The target is a ComN-like post-transcriptional regulator from Erysipelotrichaceae.

Target sequence: MESLDLKNKQIQLTLMLKLQQLQREQLPGLNYKNLEDVMQKLVWKRNQPKTLHEAVNDILSLSADQIVRFLSKQAIIEGYHQELSEFSDLIGGRNV

Starting nanobody, numbered sequentially along the chain: QVQLQESGGGLEQAGDSLRLSCAASGLTVRNNNMGWFRQAPGKEREFVAYIIPGNGLPYYTNSVKGRFTISRDNAKNTVYLQMNSLKPEDTAVYYCARQNPDYSPRDPNKVEYWGQGTQVTVSS

Predicted complex (target, then binder):
Amino acid sequence: MESLDLKNKQIQLTLMLKLQQLQREQLPGLNYKNLEDVMQKLVWKRNQPKTLHEAVNDILSLSADQIVRFLSKQAIIEGYHQELSEFSDLIGGRNV
Amino acid sequence: QVQLQESGGGLEQAGDSLRLSCAASGLTVRNNNMGWFRQAPGKEREFVAYIIPGNGLPYYTNSVKGRFTISRDNAKNTVYLQMNSLKPEDTAVYYCARQNPDYSPRDPNKVEYWGQGTQVTVSS
């Protein structure tokens, strides 16, 4: 149990508890994968926790606003990439 | 040009249900940050609900959670607010909004486009 990442059992438990709280309060449609993405790609992207205490605090401090803003921007980016790929197929013309 | 047009407001009794609609033009509701705010007389506009672009994850203010449901119909380019178990405290003008994803969805000062509003009145 040396790593402080999404495979850590204590972190997984904390995420499950946080998820239940968020679902009850403001984000009834939120799933565990959404929360993992926020932690991995936003919160811990440049700020890896050094202790379990720090990791737990990071999870518990996460707000519904942060989650919604991140997921909104992720969805916009995914939509843009899909459209660009379809555009490239249309304009490029070569066997795709 | 973006236009948001609310409809469906009216006079209801406490405990009743009402569905608001917001028809959009000049933008695609699937690809935009859409939500509802409300303003009671003498109060500031307050956040009610928000729907994430793409997958449609809803986000609610605590006072309406479990009673209100935001949804959308991408084919009709329309956002809905289903309001169940209405209370007198829900009495307000309800506004459809397109929000800026760079800011809190709760901040009315960062809304980019507003609808005209539709009155909802709930009597005891």

Every structure and binding outcome described here is predicted by computation, and none is measured.

The first variant, Y59W/Y103N, is predicted to diminish binding. The binder's Tyr59, in CDR2, lies against Gln26, Leu27, Ala64 and Val68 of the target. Tryptophan keeps these contacts and adds Asp65, but the backbone hydrogen bond between the binder's Tyr60 and the target's Gln26 disappears, suggesting that the larger ring disturbs its neighbor. In CDR3, position 103 only grazes the target's Arg69 as either tyrosine or asparagine.

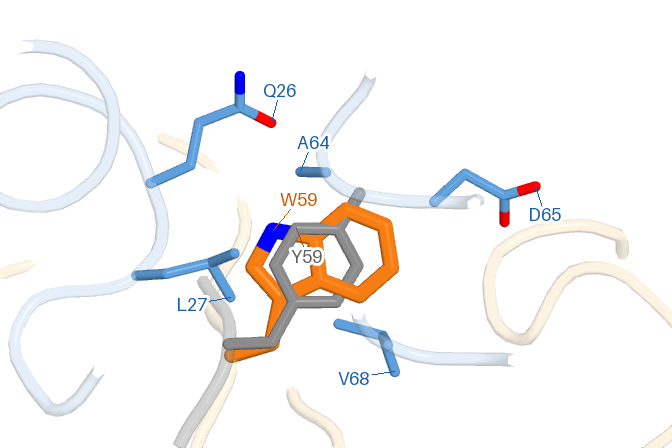
Y59W beside target Gln26, Leu27, Ala64, Asp65 and Val68, with the old side chain gray, the new one orange and the target's residues blue. These views use one predicted model apiece and draw its polar contacts as dashes; only those that persist from model to model count as bonds in the text.

N33D/Y103M/S104D brings a large predicted loss, with no reliable model of the complex. In the parent sequence, Asn33 of CDR1 and Tyr103 touch the target only lightly, whereas Ser104 of CDR3 hydrogen-bonds to the target's Asp65. Aspartate at 104 would set one carboxylate against another, a plausible cause that cannot be separated from the other mutations.

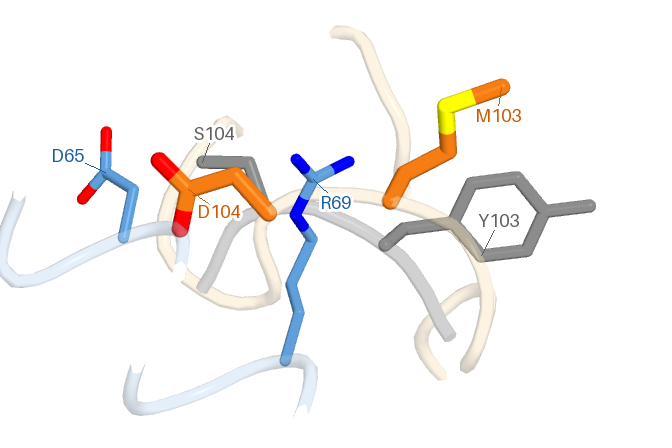
S104D and Y103M with target Asp65 and Arg69.

Y50R/L57R/P101S is predicted to be severely damaging and yields no dependable binding geometry. In the parent, Tyr50 rests on the target's Val68 and hydrogen-bonds to its Ser72, Leu57 covers the target loop at Gly29 and Leu30, and Pro101 meets the target's Ile76. The arginines would bring charge to largely nonpolar contacts, while serine would relax the constraint that proline places on CDR3.

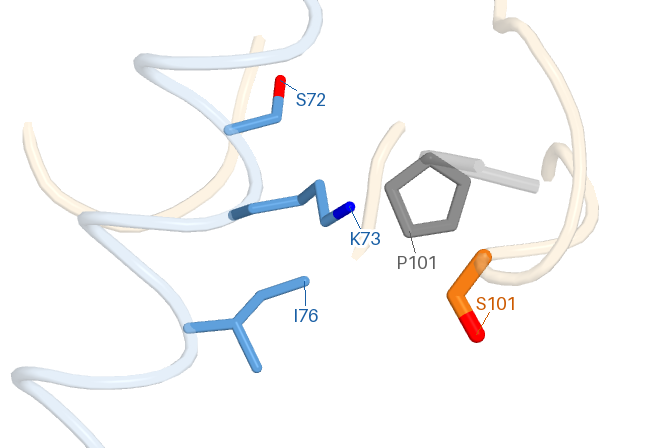
P101S laid onto the parent's pose, with target Ser72, Lys73 and Ile76.

For Y59F/S104Y, the result is a predicted loss. Phenylalanine retains the packing partners of Tyr59, giving up only the hydroxyl. Tyr104 spreads across the target's Asp65, Gln66 and Arg69 but lacks serine's hydrogen bond to Asp65. The added packing may be poor compensation for that polar interaction.

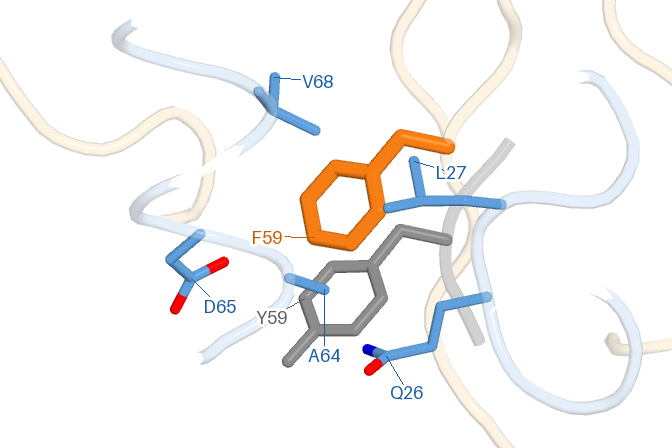
Y59F with target Gln26, Leu27, Ala64, Asp65 and Val68.

V29I/G54R/E112D is predicted to boost binding and becomes the parent sequence. Binder positions 29 and 112 make no stable target contact before or after mutation. Gly54 in CDR2 makes none either, but arginine is long enough to reach Gly79, farther along the target helix that bears Ser72. Because glycine leaves the helix surface exposed, a long side chain can lie close against it. This contact is the likeliest source of the gain, although the other mutations could act indirectly.

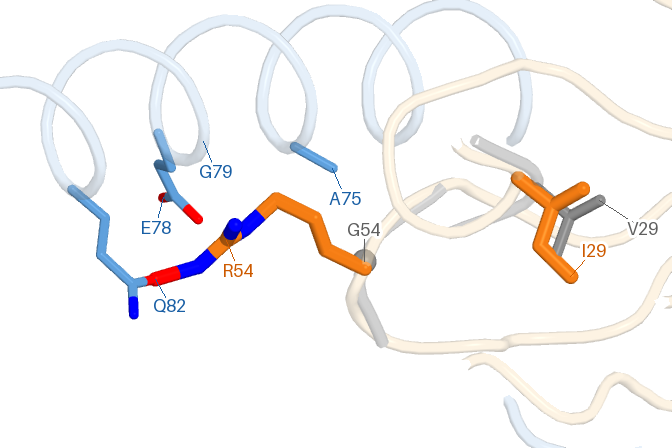
G54R and V29I with target Ala75, Glu78, Gly79 and Gln82.

P53V/R54A/D112E is predicted to diminish binding sharply, and the complex is no longer modelled with confidence. The parent's Pro53 sits on the target's Ser72 and Ile76, and Arg54 on its Gly79. Valine removes the ring that restrains CDR2, and alanine is probably too short to replace arginine. Position 112, which has no lasting target contact, simply reverts to its starting residue.

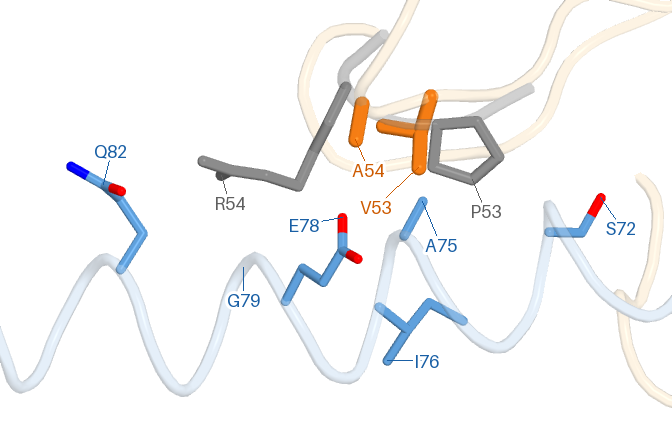
R54A and P53V with target Ser72, Ala75, Ile76, Glu78, Gly79 and Gln82.

A predicted gain follows from N32S/N33L/Q99G, and all three mutations are carried forward. Positions 32 and 99 stay clear of the target. Asn33 brushes the target's Ser72 and Ile76, while Leu33 brushes Val68 and Ser72, a setting that may suit a nonpolar side chain. The larger changes occur elsewhere: binder Leu57 gains target Leu27, Pro101 gains target Ser72, and Tyr59 hydrogen-bonds to target Asp65. Meanwhile, the binder's Tyr50 loses its contacts and its Asn62 leaves the target's Gln26. The benefit may therefore come from a resettling of the whole interface.

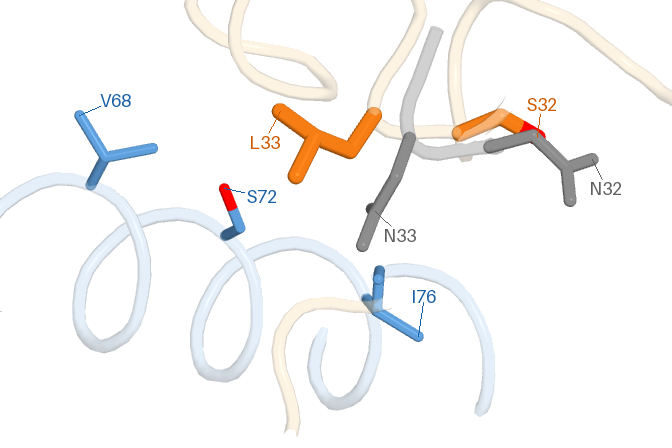
N33L and N32S with target Val68, Ser72 and Ile76.

Y59K/Y103H/S104K produces a large predicted loss and no trustworthy complex. Position 103 is peripheral, but Tyr59 and Ser104 both hydrogen-bond to the target's Asp65 in the parent. Lysine might seem a natural partner for that acid. However, its flexible chain is unlikely to reproduce either the broad packing of an aromatic ring or the short reach of a serine hydroxyl.

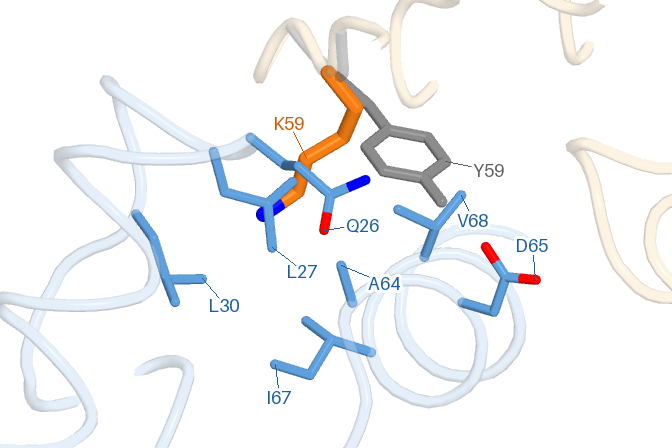
Y59K laid onto the parent's pose, with target Gln26, Leu27, Ala64, Asp65 and Val68.

R30P/L33F/R54V is predicted to be highly damaging. Phe33 engages the target's Val68 more firmly than leucine does, but the binder's Pro105 loses its own contact with that residue. Arg54 spans the target's Ala75 and Gly79, whereas valine reaches only Ala75. Binder position 30 has no stable contact in either form, though proline could reshape CDR1. These modest contact changes do not fully explain so large a loss.

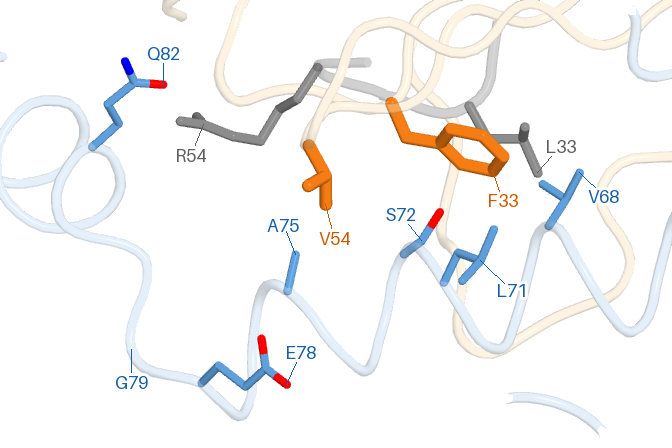
R54V and L33F with target Val68, Ser72, Ala75 and Gly79.

With Y59K/P105D, predicted binding falls steeply and no convincing arrangement emerges. The aromatic ring at 59 is again removed. The parent's Pro105, in CDR3, nestles against the target's Asp65, Val68 and Arg69. Aspartate could in principle pair with Arg69, but it would also place negative charge near Asp65 and a hydrophobic valine.

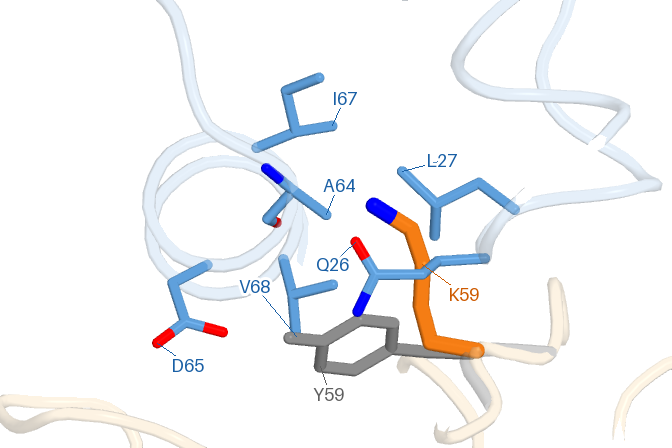
Y59K laid onto the parent's pose, with target Gln26, Leu27, Ala64, Asp65 and Val68.

Y103H/R106A is predicted to be advantageous and becomes the new parent sequence. Histidine, like tyrosine, only skims the target's Arg69. Alanine gives up the contact of Arg106 with the target's Asp65, which also loses its hydrogen bond to the binder's Tyr59 and its packing with Pro105. These contact changes do not explain the gain, but they indicate that Arg106 and the Tyr59 hydrogen bond are dispensable. The result also suggests that the lysines, more than histidine, account for the loss with Y59K/Y103H/S104K.

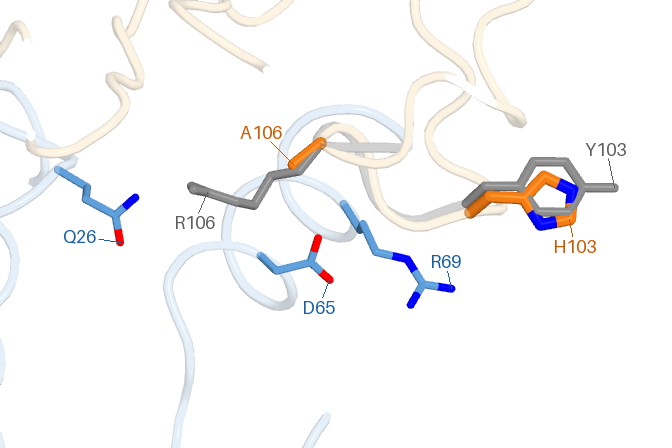
R106A and Y103H with target Gln26, Asp65 and Arg69.

R54D/Y59T/P105W gives a large predicted loss, leaving the binder without a credible placement. In the current parent, Arg54 lies along the target's Ala75 and Gly79 and hydrogen-bonds to its Gln82, an arrangement that aspartate is probably too short to match. Threonine offers much less surface than Tyr59, and tryptophan may crowd the site that Pro105 occupies against the target's Val68 and Arg69.

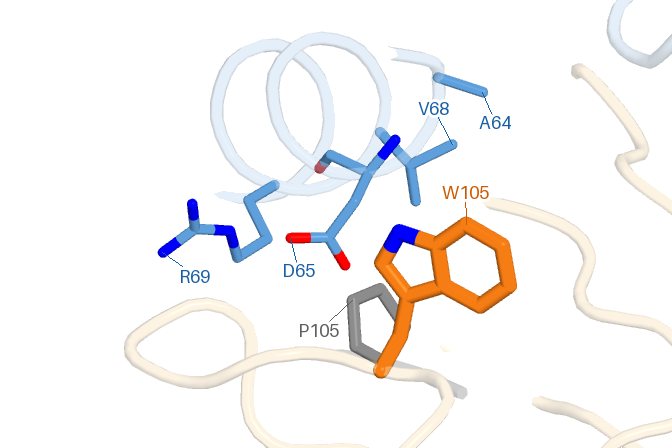
P105W with target Ala64, Asp65, Val68 and Arg69.

R30F/L33R/S104D is predicted to diminish binding greatly, and its bound position is uncertain. The binder's Arg30 has no regular target contact to lose. Arginine at 33, however, would put a charge near the target's Val68, and Asp104 would again replace a hydrogen-bond donor to the target's Asp65 with a repelling group.

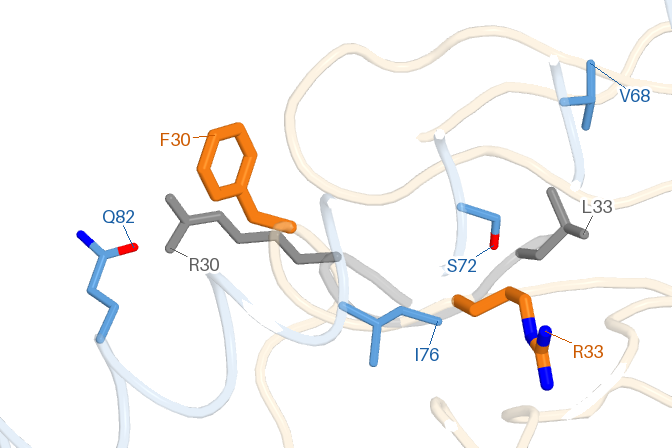
L33R and R30F with target Val68, Ser72, Ile76 and Gln82.

L33G/S104K is likewise predicted to be very damaging, with no well-defined complex. Glycine removes the light contact of Leu33 with the target's Val68 and Ser72 and may loosen CDR1. Lysine replaces the serine that bonds to the target's Asp65. Since variants with either charge at 104 fare poorly, size and hydrogen-bond geometry may matter more there than charge complementarity.

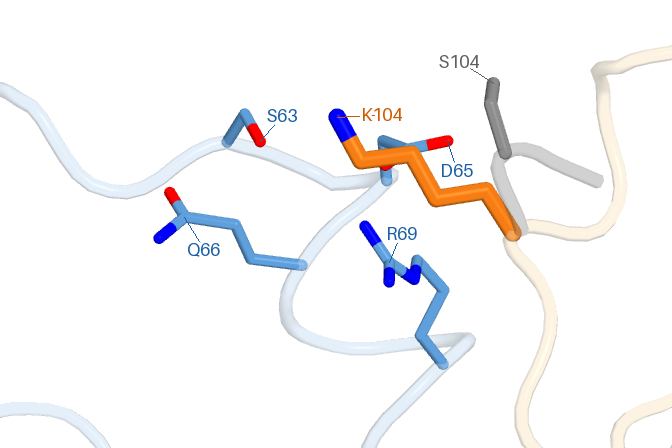
S104K laid onto the parent's pose, with target Ser63, Asp65, Gln66 and Arg69.

A large predicted loss accompanies R54N/Y59N/D102M, for which no reliable structure is obtained. The asparagines lack the reach of Arg54 and the ring of Tyr59. In the parent's CDR3, Asp102 forms a salt bridge with the target's Lys73 and a backbone hydrogen bond to its Arg69. Methionine could keep the backbone interaction but cannot supply the charge.

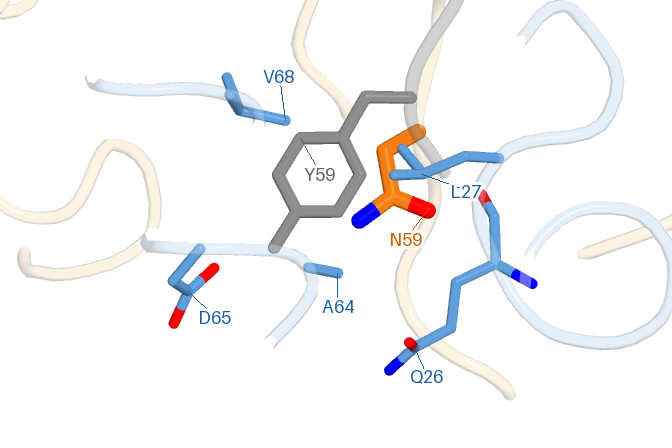
Y59N with target Gln26, Leu27, Ala64, Asp65 and Val68.

P53L/H103L/P105V is predicted to diminish binding. Leu53 loses the contacts that proline makes with the target's Ser72 and Ile76, while Leu103 remains marginal. Val105 still meets the target's Arg69 and gains a backbone hydrogen bond to Asp65, but leaves Val68. The binder's Ile52 also shifts from Val68 to Ser72, as Leu33 moves onto Val68. The prolines probably provide a compact fit and loop shape that these replacements do not preserve.

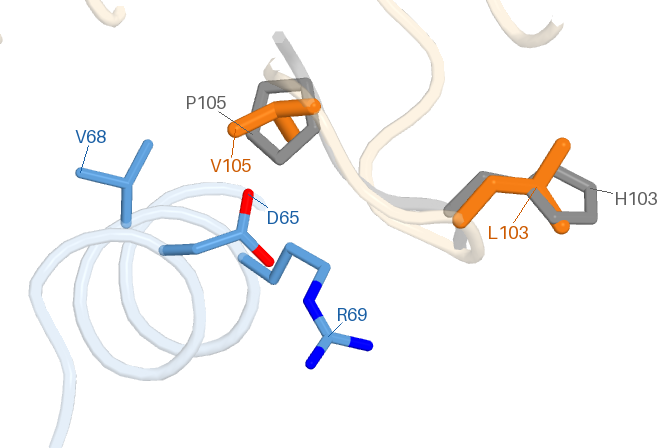
P105V and H103L with target Asp65, Val68 and Arg69.

The best design overall combines V29I/G54R/E112D, N32S/N33L/Q99G and Y103H/R106A. It shows a large predicted gain over the starting nanobody, and its interface is modelled with confidence.

Final sequence: QVQLQESGGGLEQAGDSLRLSCAASGLTIRNSLMGWFRQAPGKEREFVAYIIPRNGLPYYTNSVKGRFTISRDNAKNTVYLQMNSLKPEDTAVYYCARGNPDHSPADPNKVDYWGQGTQVTVSS

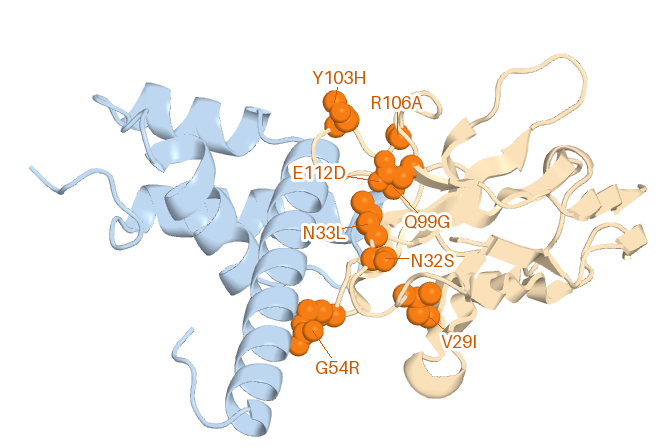
The final complex, with the target pale blue, the binder pale orange and side chains that differ from the start as orange spheres.

The predictions favor a binder that follows the target's helical surface from Ala64 to Gln82 and covers the neighboring stretch from Arg24 to Leu30. Nonpolar packing comes from Ile52 on target Val68 and Leu71, Leu57 on the target loop, and tyrosine at 59 across target Gln26, Leu27, Ala64 and Val68. Compact prolines at 53, 101 and 105 fit against the helix, and a long arginine at 54 extends the interface to target Gln82.

The favored polar contacts pair a small hydroxyl at 104 with target Asp65 and an acid at 102 with target Lys73. In the framework, Tyr60 hydrogen-bonds through its backbone to target Gln26, and the binder's Lys65 bonds to the backbone of target Arg24. At the margins, leucine suits position 33, histidine is accommodated at 103, and 106 needs no long side chain.

Because the mutations all come in groups, individual preferences remain inferences. The predictions nevertheless argue against small or charged residues at 59, shorter residues at 54, charge or bulk at 104, charge, glycine or phenylalanine at 33, and replacement of the interface prolines.